A protein surface that mixes aromatic and aliphatic side chains with charged ones poses a double problem: a binder must cover the greasy parts without leaving nearby polar groups stripped of water and unpaired. The site studied here, on a restriction endonuclease subunit S, was of this kind, and a 92-residue minibinder met it with its first and third helices.

Target sequence: MGSKWKRVIVADVCTSIVDCVNKTAPVVEYPTDYKMIRTPNIRAGKVTLDGCRYVEKEVYETWTRRSKPQKGDVLLTREAPLGEVGIITTDENIFLGQRIMQYRADKNKIDPYFLLYSFLSPDLQQQFSMHEGSGSVVSHIRVGDCSKFEINITPLDLL

Starting binder: NMMDEFEEIMFEATEAILAGKPKKALRIIRRDMKAAYKRAAKKAKSKKERKKLKKLYKQYREFYLKAARRMMKLRGLSGGDDDDDDDDDDLD

The two are predicted to dock like this:
Amino acid sequence: MGSKWKRVIVADVCTSIVDCVNKTAPVVEYPTDYKMIRTPNIRAGKVTLDGCRYVEKEVYETWTRRSKPQKGDVLLTREAPLGEVGIITTDENIFLGQRIMQYRADKNKIDPYFLLYSFLSPDLQQQFSMHEGSGSVVSHIRVGDCSKFEINITPLDLL
Amino acid sequence: NMMDEFEEIMFEATEAILAGKPKKALRIIRRDMKAAYKRAAKKAKSKKERKKLKKLYKQYREFYLKAARRMMKLRGLSGGDDDDDDDDDDLD
Repeated sequence: MGSKWKRVIVADVCTSIVDCVNKTAPVVEYPTDYKMIRTPNIRAGKVTLDGCRYVEKEVYETWTRRSKPQKGDVLLTREAPLGEVGIITTDENIFLGQRIMQYRADKNKIDPYFLLYSFLSPDLQQQFSMHEGSGSVVSHIRVGDCSKFEINITPLDLL
Repeated sequence: NMMDEFEEIMFEATEAILAGKPKKALRIIRRDMKAAYKRAAKKAKSKKERKKLKKLYKQYREFYLKAARRMMKLRGLSGGDDDDDDDDDDLD
């Protein structure tokens, strides 16, 4: 029977891969229902709200115009630090601060936890770390490279 | 179907890891994935379909157990001892 794992580009198994708005959000110093996730909130598989920033509703709607982060989305930090990964498990209204990529698994092909655990694997972590020596002044993963990472999947006729 | 059940199982197992309960997470993966596979195998309409389901179950079980242990290690948890891997799947 041999191995049935298949090497694919991550873009082929996601319905969307979205970068943050590349602009500083106007935050407020008081709690609201609208929370900005920053790179320190993404660590070792978890997306936390500890130390998140807050915005007014209108800012939230603007920053989520392209995509609204939701349960099951996998977040990748592109820098500061490069390569941290977490899955959204909250129903809170969150949006991405700068330097974060959002991956949404295509459930017809893989589930979100498969995607999370693939990104935590040594294979993907090695692919992310290859950008630390990319020749830029600050090591980072370019937005255009975020769709090109390779993952191993099992092709499932039953999905 | 079996793969929808695996997603729910991994949601619960991941919540257990995030709650600092690594033994619970491994137990969920081992026991609930096997139960989901057995339910799907009973509904299989042919030997060919049953073989596909068994292969998928074994591949996903192996992947998720290894991945969960790595997540536990990255989070500084140690409760997923190797002794828990000794489930025989030779049950017919």

All structures and outcomes were computed rather than measured, with the effect of each sequence change inferred from a model's assessment of the predicted interface. Each mutant was made from, and compared with, the incumbent, meaning the best design up to that point.

The first mutant, Glu7Asp, was predicted to grip the target more loosely than the starting design. In helix 1 of the binder, Glu7 had formed a salt bridge with target Lys107 and rested against target Asp111 and Pro112. Aspartate kept the charge on a side chain one carbon shorter, which may have placed it less well, but the mutant could not be positioned reliably enough to tell.

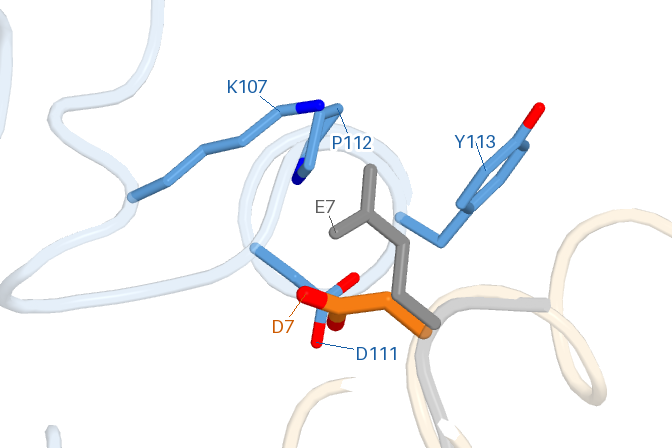
Glu7Asp overlaid on the earlier pose near target Lys107, Asp111 and Pro112, with the old side chain gray, the new one orange and target residues blue. In every panel, a dashed line is a polar contact in that particular model; the text goes by what most predictions agree on, which may be fewer bonds.

After Tyr64Met, in helix 3, the binder showed a large loss in predicted affinity. The tyrosine had hydrogen-bonded to target Asp111 and the backbone of Phe114, while packing against Phe114 and Tyr117. Methionine offered neither a ring nor a hydroxyl, so either loss could have been responsible. No dependable pose emerged.

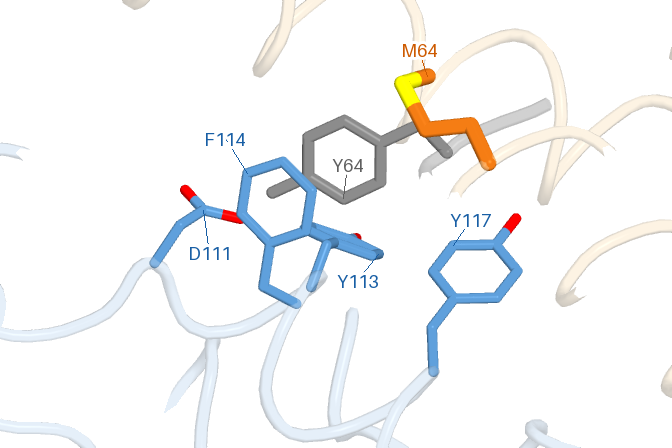
Tyr64Met beside target Asp111, Tyr113, Phe114 and Tyr117.

Computed binding strength for Arg70Leu seemed far lower than for the incumbent. Further along helix 3, the arginine had donated a hydrogen bond to the backbone of target Leu120 and lain against Ser121 and Pro122. A short, branched hydrocarbon could supply neither that bond nor that reach, which perhaps mattered in this pose, although the mutant's own placement was uncertain.

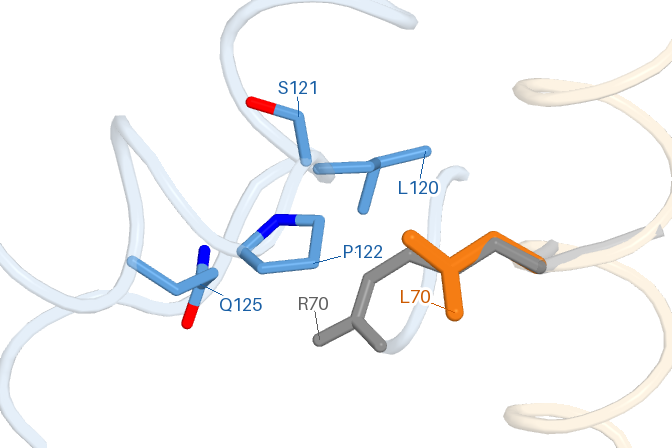
Arg70Leu overlaid on the earlier pose near target Leu120, Ser121 and Pro122.

Once Glu15Asp, Tyr60Lys and Phe63Leu were made together, the binder was predicted to hold the target far more tightly, and this mutant became the incumbent. In helix 1, Glu15 had only grazed target Thr89, whereas Asp15 hydrogen-bonded to it. In helix 3, Tyr60 had packed against target Phe114 and Thr154, whereas Lys60 formed a salt bridge with target Asp111. Leu63 lay against target Asp111, Tyr113 and Phe114, where Phe63 had touched Trp5, Phe114 and Tyr117.

The whole pose shifted as well. Binder Glu8 paired with target Lys71, and binder Phe11 gained contact with Lys71 and Gly72, while binder Met3 left target Leu159 and binder Glu7 left Asp111 and Pro112. Two smaller side chains in place of aromatic rings may have let the helices settle differently, but no single substitution could be credited.

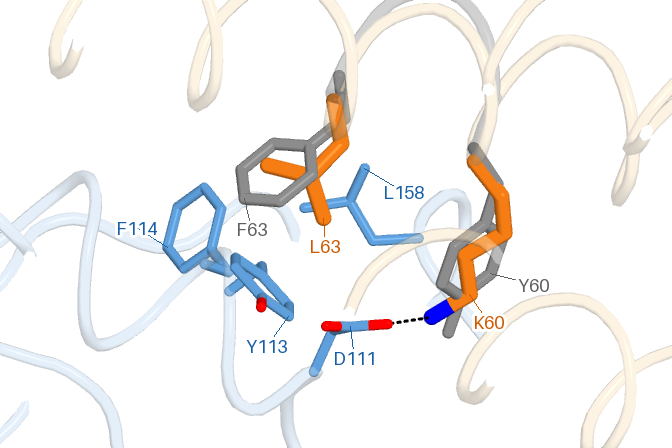
Phe63Leu and Tyr60Lys near target Asp111, Tyr113 and Phe114, with the old binder overlaid on the new pose.

With Met10Glu, predicted affinity fell steeply. The binder's methionine had packed against target Tyr113, a good match of flexible, nonpolar chain and aromatic ring. A carboxylate is costly to remove from water and probably suited this spot poorly, though no trustworthy pose was available to confirm it.

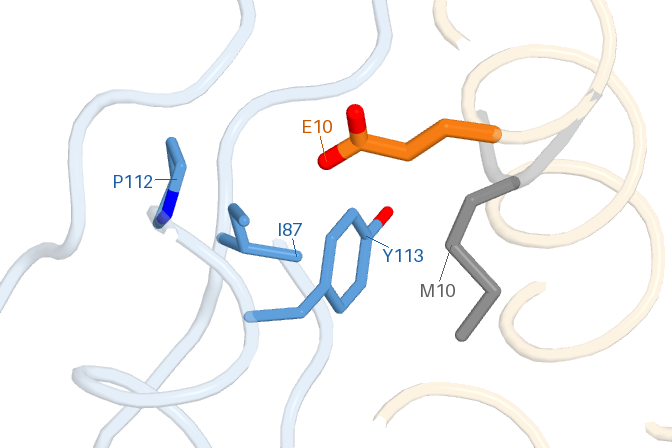
Met10Glu overlaid on the earlier pose near target Ile87, Pro112 and Tyr113.

Modelled binding for the combination of Glu8Tyr, Phe11Arg and Arg75Asn was much weaker than for the incumbent. Binder position 8 lost its salt bridge with target Lys71 and found no lasting replacement. Phe11 had covered target Lys71, Gly72, Thr89 and Tyr113, while Arg11 instead brought a positive charge close to Lys71. At the far end of helix 3, Asn75 removed a like-charge pairing with target Lys46 and hydrogen-bonded to it and to the backbone of Ala44. The pose shifted, and binder Asp15 lost its bond to Thr89. Trading broad packing for repulsion at position 11 was a plausible cause, but it was not isolated.

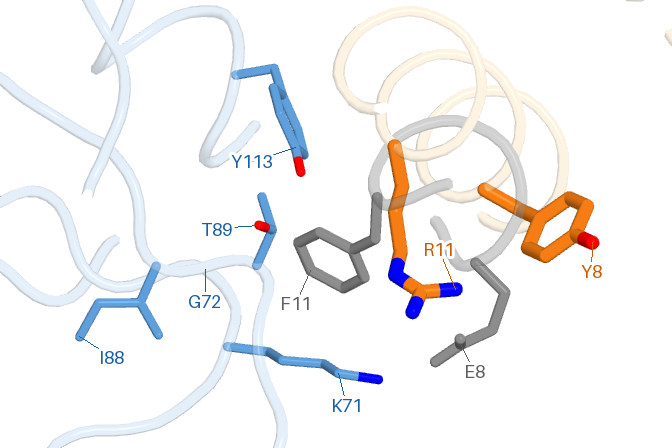
Phe11Arg and Glu8Tyr near target Lys71, Gly72, Thr89 and Tyr113.

Once Met10Ile was made, the binder was expected to grip far more loosely, and its position on the target became unclear. Isoleucine was still hydrophobic, but it branches close to the backbone and is shorter and stiffer than methionine. Taken with the glutamate result, this suggested that packing against target Tyr113 required the right shape as well as nonpolar character.

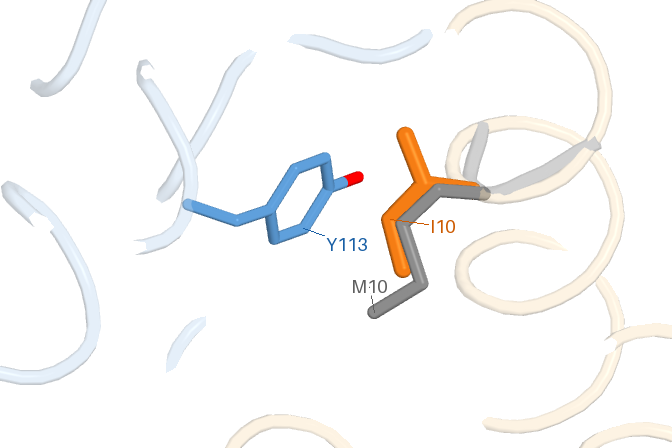
Met10Ile overlaid on the earlier pose beside target Tyr113.

Met3Arg brought a gain in predicted affinity and was carried forward. Near the start of helix 1, the methionine no longer had a steady partner, and the arginine only brushed target Leu159. Elsewhere, binder Tyr64 gained packing against target Asp111. A charged residue may have suited a largely exposed position, but these contacts did little to explain the gain.

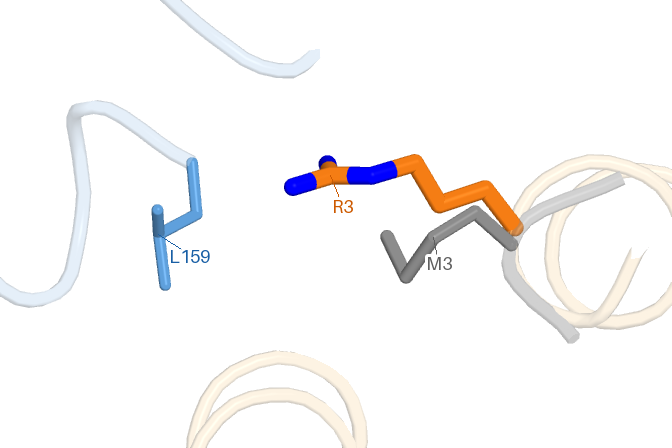
Met3Arg beside target Leu159.

Binding strength for Tyr64Phe seemed far lower in the prediction, which yielded no reliable pose. The binder's tyrosine had been packing against target Asp111 and Tyr113 and hydrogen-bonding to Asp111. This substitution kept the ring and removed only the hydroxyl. Since methionine also lacked that group, the bond to the carboxylate was the likeliest reason that both replacements fared badly.

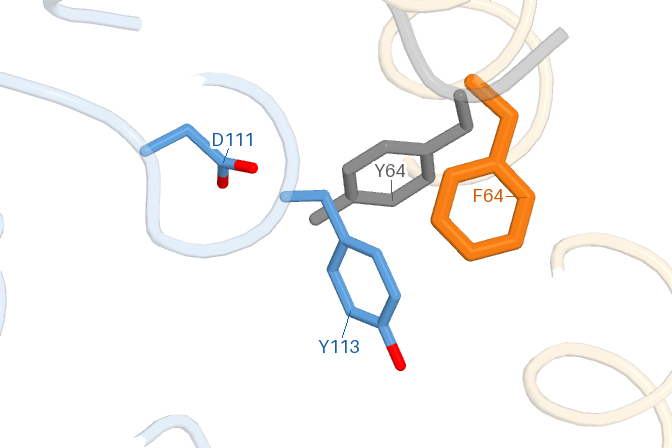
Tyr64Phe beside target Asp111 and Tyr113.

With Leu18Asn, the binder was predicted to grip more tightly, and the mutant became the incumbent. The helix 1 leucine had simply packed against target Lys46. Asparagine kept that contact and added a hydrogen bond involving backbone. Binder Thr14 also gained packing against target Tyr113, and binder Arg75 bonded to the backbone of target Ala44. A small polar residue apparently suited this charged loop better than a hydrocarbon did.

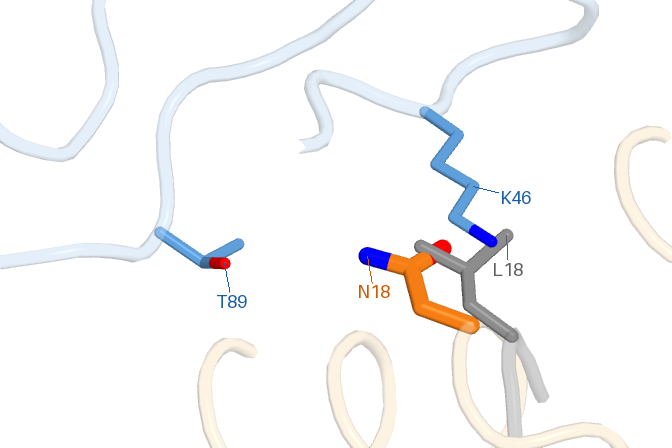
Leu18Asn near target Lys46 and Thr89.

After Arg70Tyr, predicted affinity was on a par with the incumbent's, and arginine stayed. In the current pose, the binder's arginine bonded to the backbone of target Tyr117 and packed against Tyr117, Leu120 and Ser121. Tyrosine kept only the packing against Tyr117 and Leu120, and binder Ala67 lost contact with Tyr117. The hydrogen bond thus appeared dispensable here. Leucine had been tried in a different pose, so its outcome was not directly comparable.

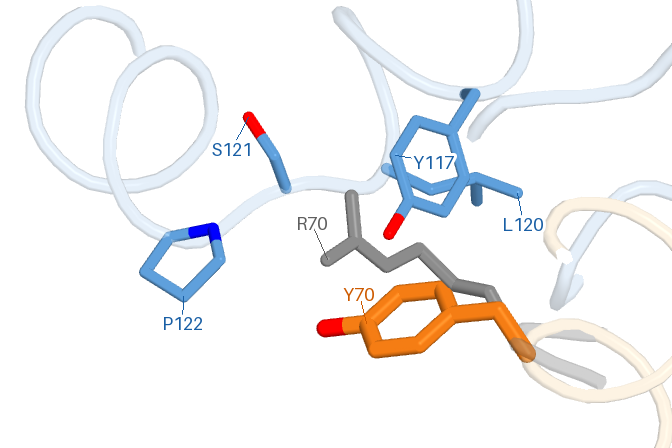
Arg70Tyr near target Tyr117, Leu120, Ser121 and Pro122.

Computed binding strength for Glu7Ser seemed level with the incumbent's, so it was not adopted. Serine gave up the salt bridge with target Lys107 and made no persistent contact. Exposed ion pairs often contribute little, because water competes for both charges. The earlier loss with aspartate may therefore have reflected the starting pose, in which this binder position also touched target Asp111 and Pro112.

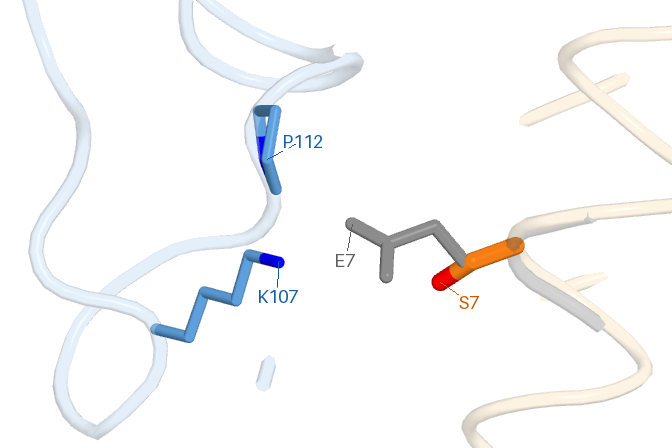
Glu7Ser near target Lys107 and Pro112.

Once Arg70Lys was made, the binder was expected to hold on about as tightly as before, and the incumbent stood. Like tyrosine, lysine packed against target Tyr117 and Leu120 without the backbone bond. Binder Arg3 gained packing against target Leu159, while binder Lys60 lost a bond to that residue's backbone and Ala67 again left Tyr117. In this pose, a side chain long enough to reach seemed sufficient.

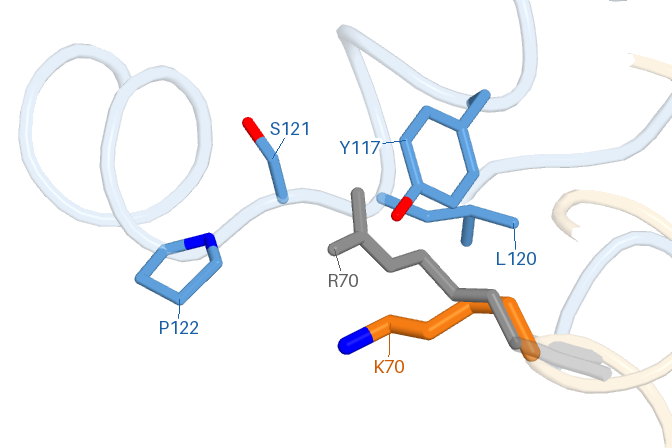
Arg70Lys near target Tyr117, Leu120, Ser121 and Pro122.

Asp15Tyr caused a large loss in predicted affinity. The binder's aspartate had hydrogen-bonded to target Thr89, whereas tyrosine found no stable partner. Binder Thr14 also lost its packing against target Tyr113, Asn18 and Lys60 lost their backbone bonds, and binder Glu7 came close to the like charge of target Asp111. A short hydrogen-bond acceptor may have helped to keep the wider interface aligned.

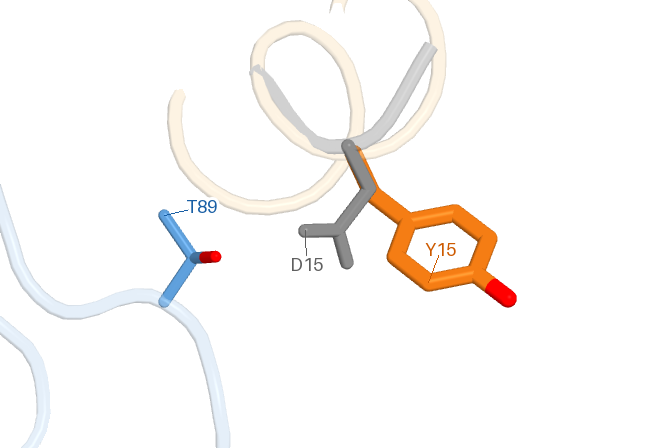
Asp15Tyr beside target Thr89.

Modelled binding for Thr14Leu, Leu56Ile and Ala67Glu together seemed far weaker, with no credible pose. On the binder, Thr14 had packed against target Thr89 and Tyr113 and hydrogen-bonded to the latter, Leu56 had touched target Leu159, and Ala67 had sat against target Tyr117. Losing the threonine's hydroxyl or pressing a carboxylate against a ring could each have been costly, but the three effects could not be separated.

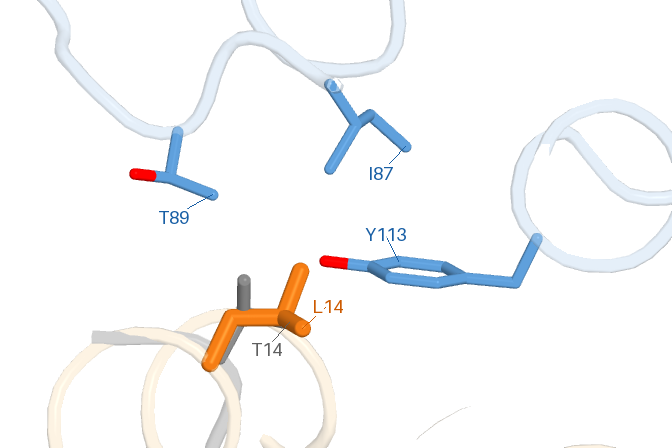
Thr14Leu overlaid on the earlier pose near target Ile87, Thr89 and Tyr113.

With Glu8Val, the predicted grip was about unchanged, and glutamate was retained. Valine lost the salt bridge with target Lys71 and had no regular contact of its own. That bridge therefore seemed optional, and its loss alone was unlikely to explain the earlier mutant containing Glu8Tyr.

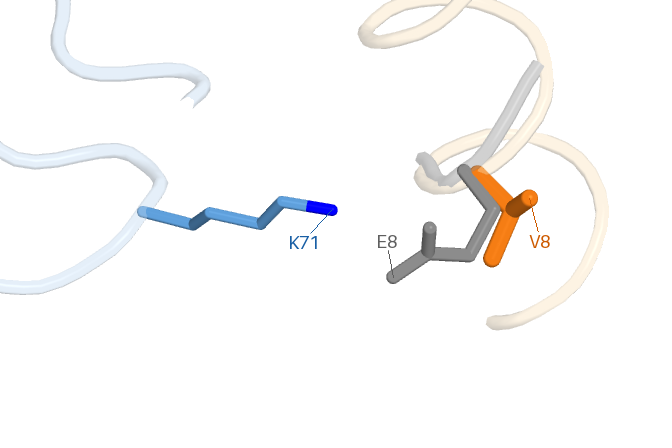
Glu8Val beside target Lys71.

After Leu56Gln, the binder showed parity in predicted affinity, and the incumbent was kept. Glutamine gave up the helix 3 leucine's packing against target Leu159. Binder Arg3 gained a bond to the backbone of target Lys107, while binder Thr14 lost packing against Tyr113. The hydrophobic contact at position 56 was apparently peripheral.

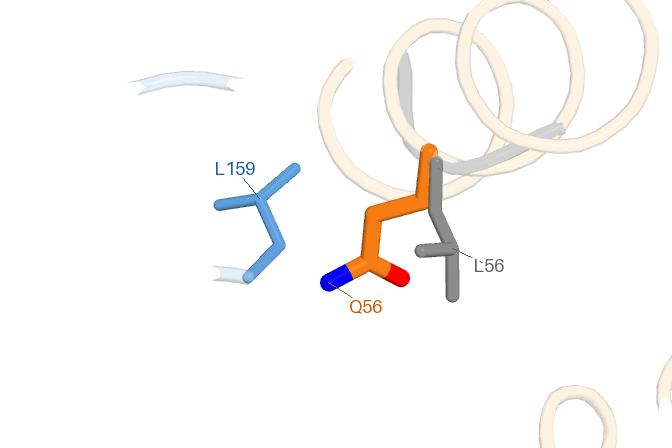
Leu56Gln beside target Leu159.

The best design overall carried Met3Arg, Glu15Asp, Leu18Asn, Tyr60Lys and Phe63Leu. It was predicted to bind far better than the starting design, through an interface modelled with confidence.

Final binder: NMRDEFEEIMFEATDAINAGKPKKALRIIRRDMKAAYKRAAKKAKSKKERKKLKKLYKQKRELYLKAARRMMKLRGLSGGDDDDDDDDDDLD

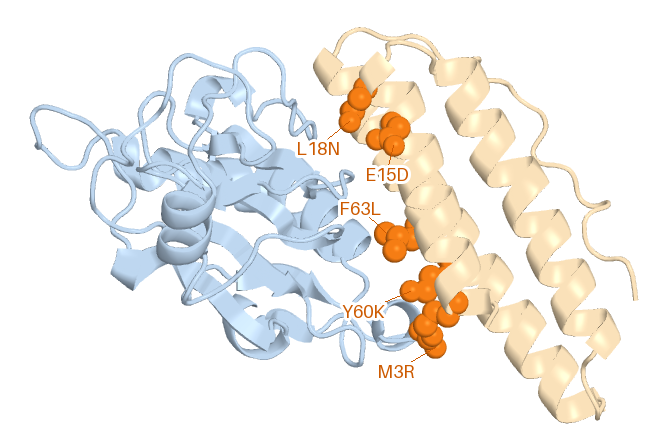
The final complex, with the target pale blue, the binder pale orange and the side chains that differ from the start shown as orange spheres.

Taken together, the predictions favored covering target Tyr113 and its neighbors while satisfying the polar groups around them. On the binder, this meant a flexible methionine at 10, a tyrosine at 64 to bond with target Asp111, a short acceptor at 15 for target Thr89, and asparagine at 18 beside target Lys46. Phe11, Thr14, Lys60, Leu63 and Ala67 completed the interface, although they were only changed in groups, and arginine was preferred to methionine at 3. In the final pose, position 70 accepted several long side chains against target Tyr117 and Leu120, and the contacts at 7, 8 and 56 were individually expendable. The predictions disfavored glutamate or isoleucine at 10, a bulky ring at 15 and removal of the hydroxyl at 64, and more tentatively a positive charge at 11 facing target Lys71.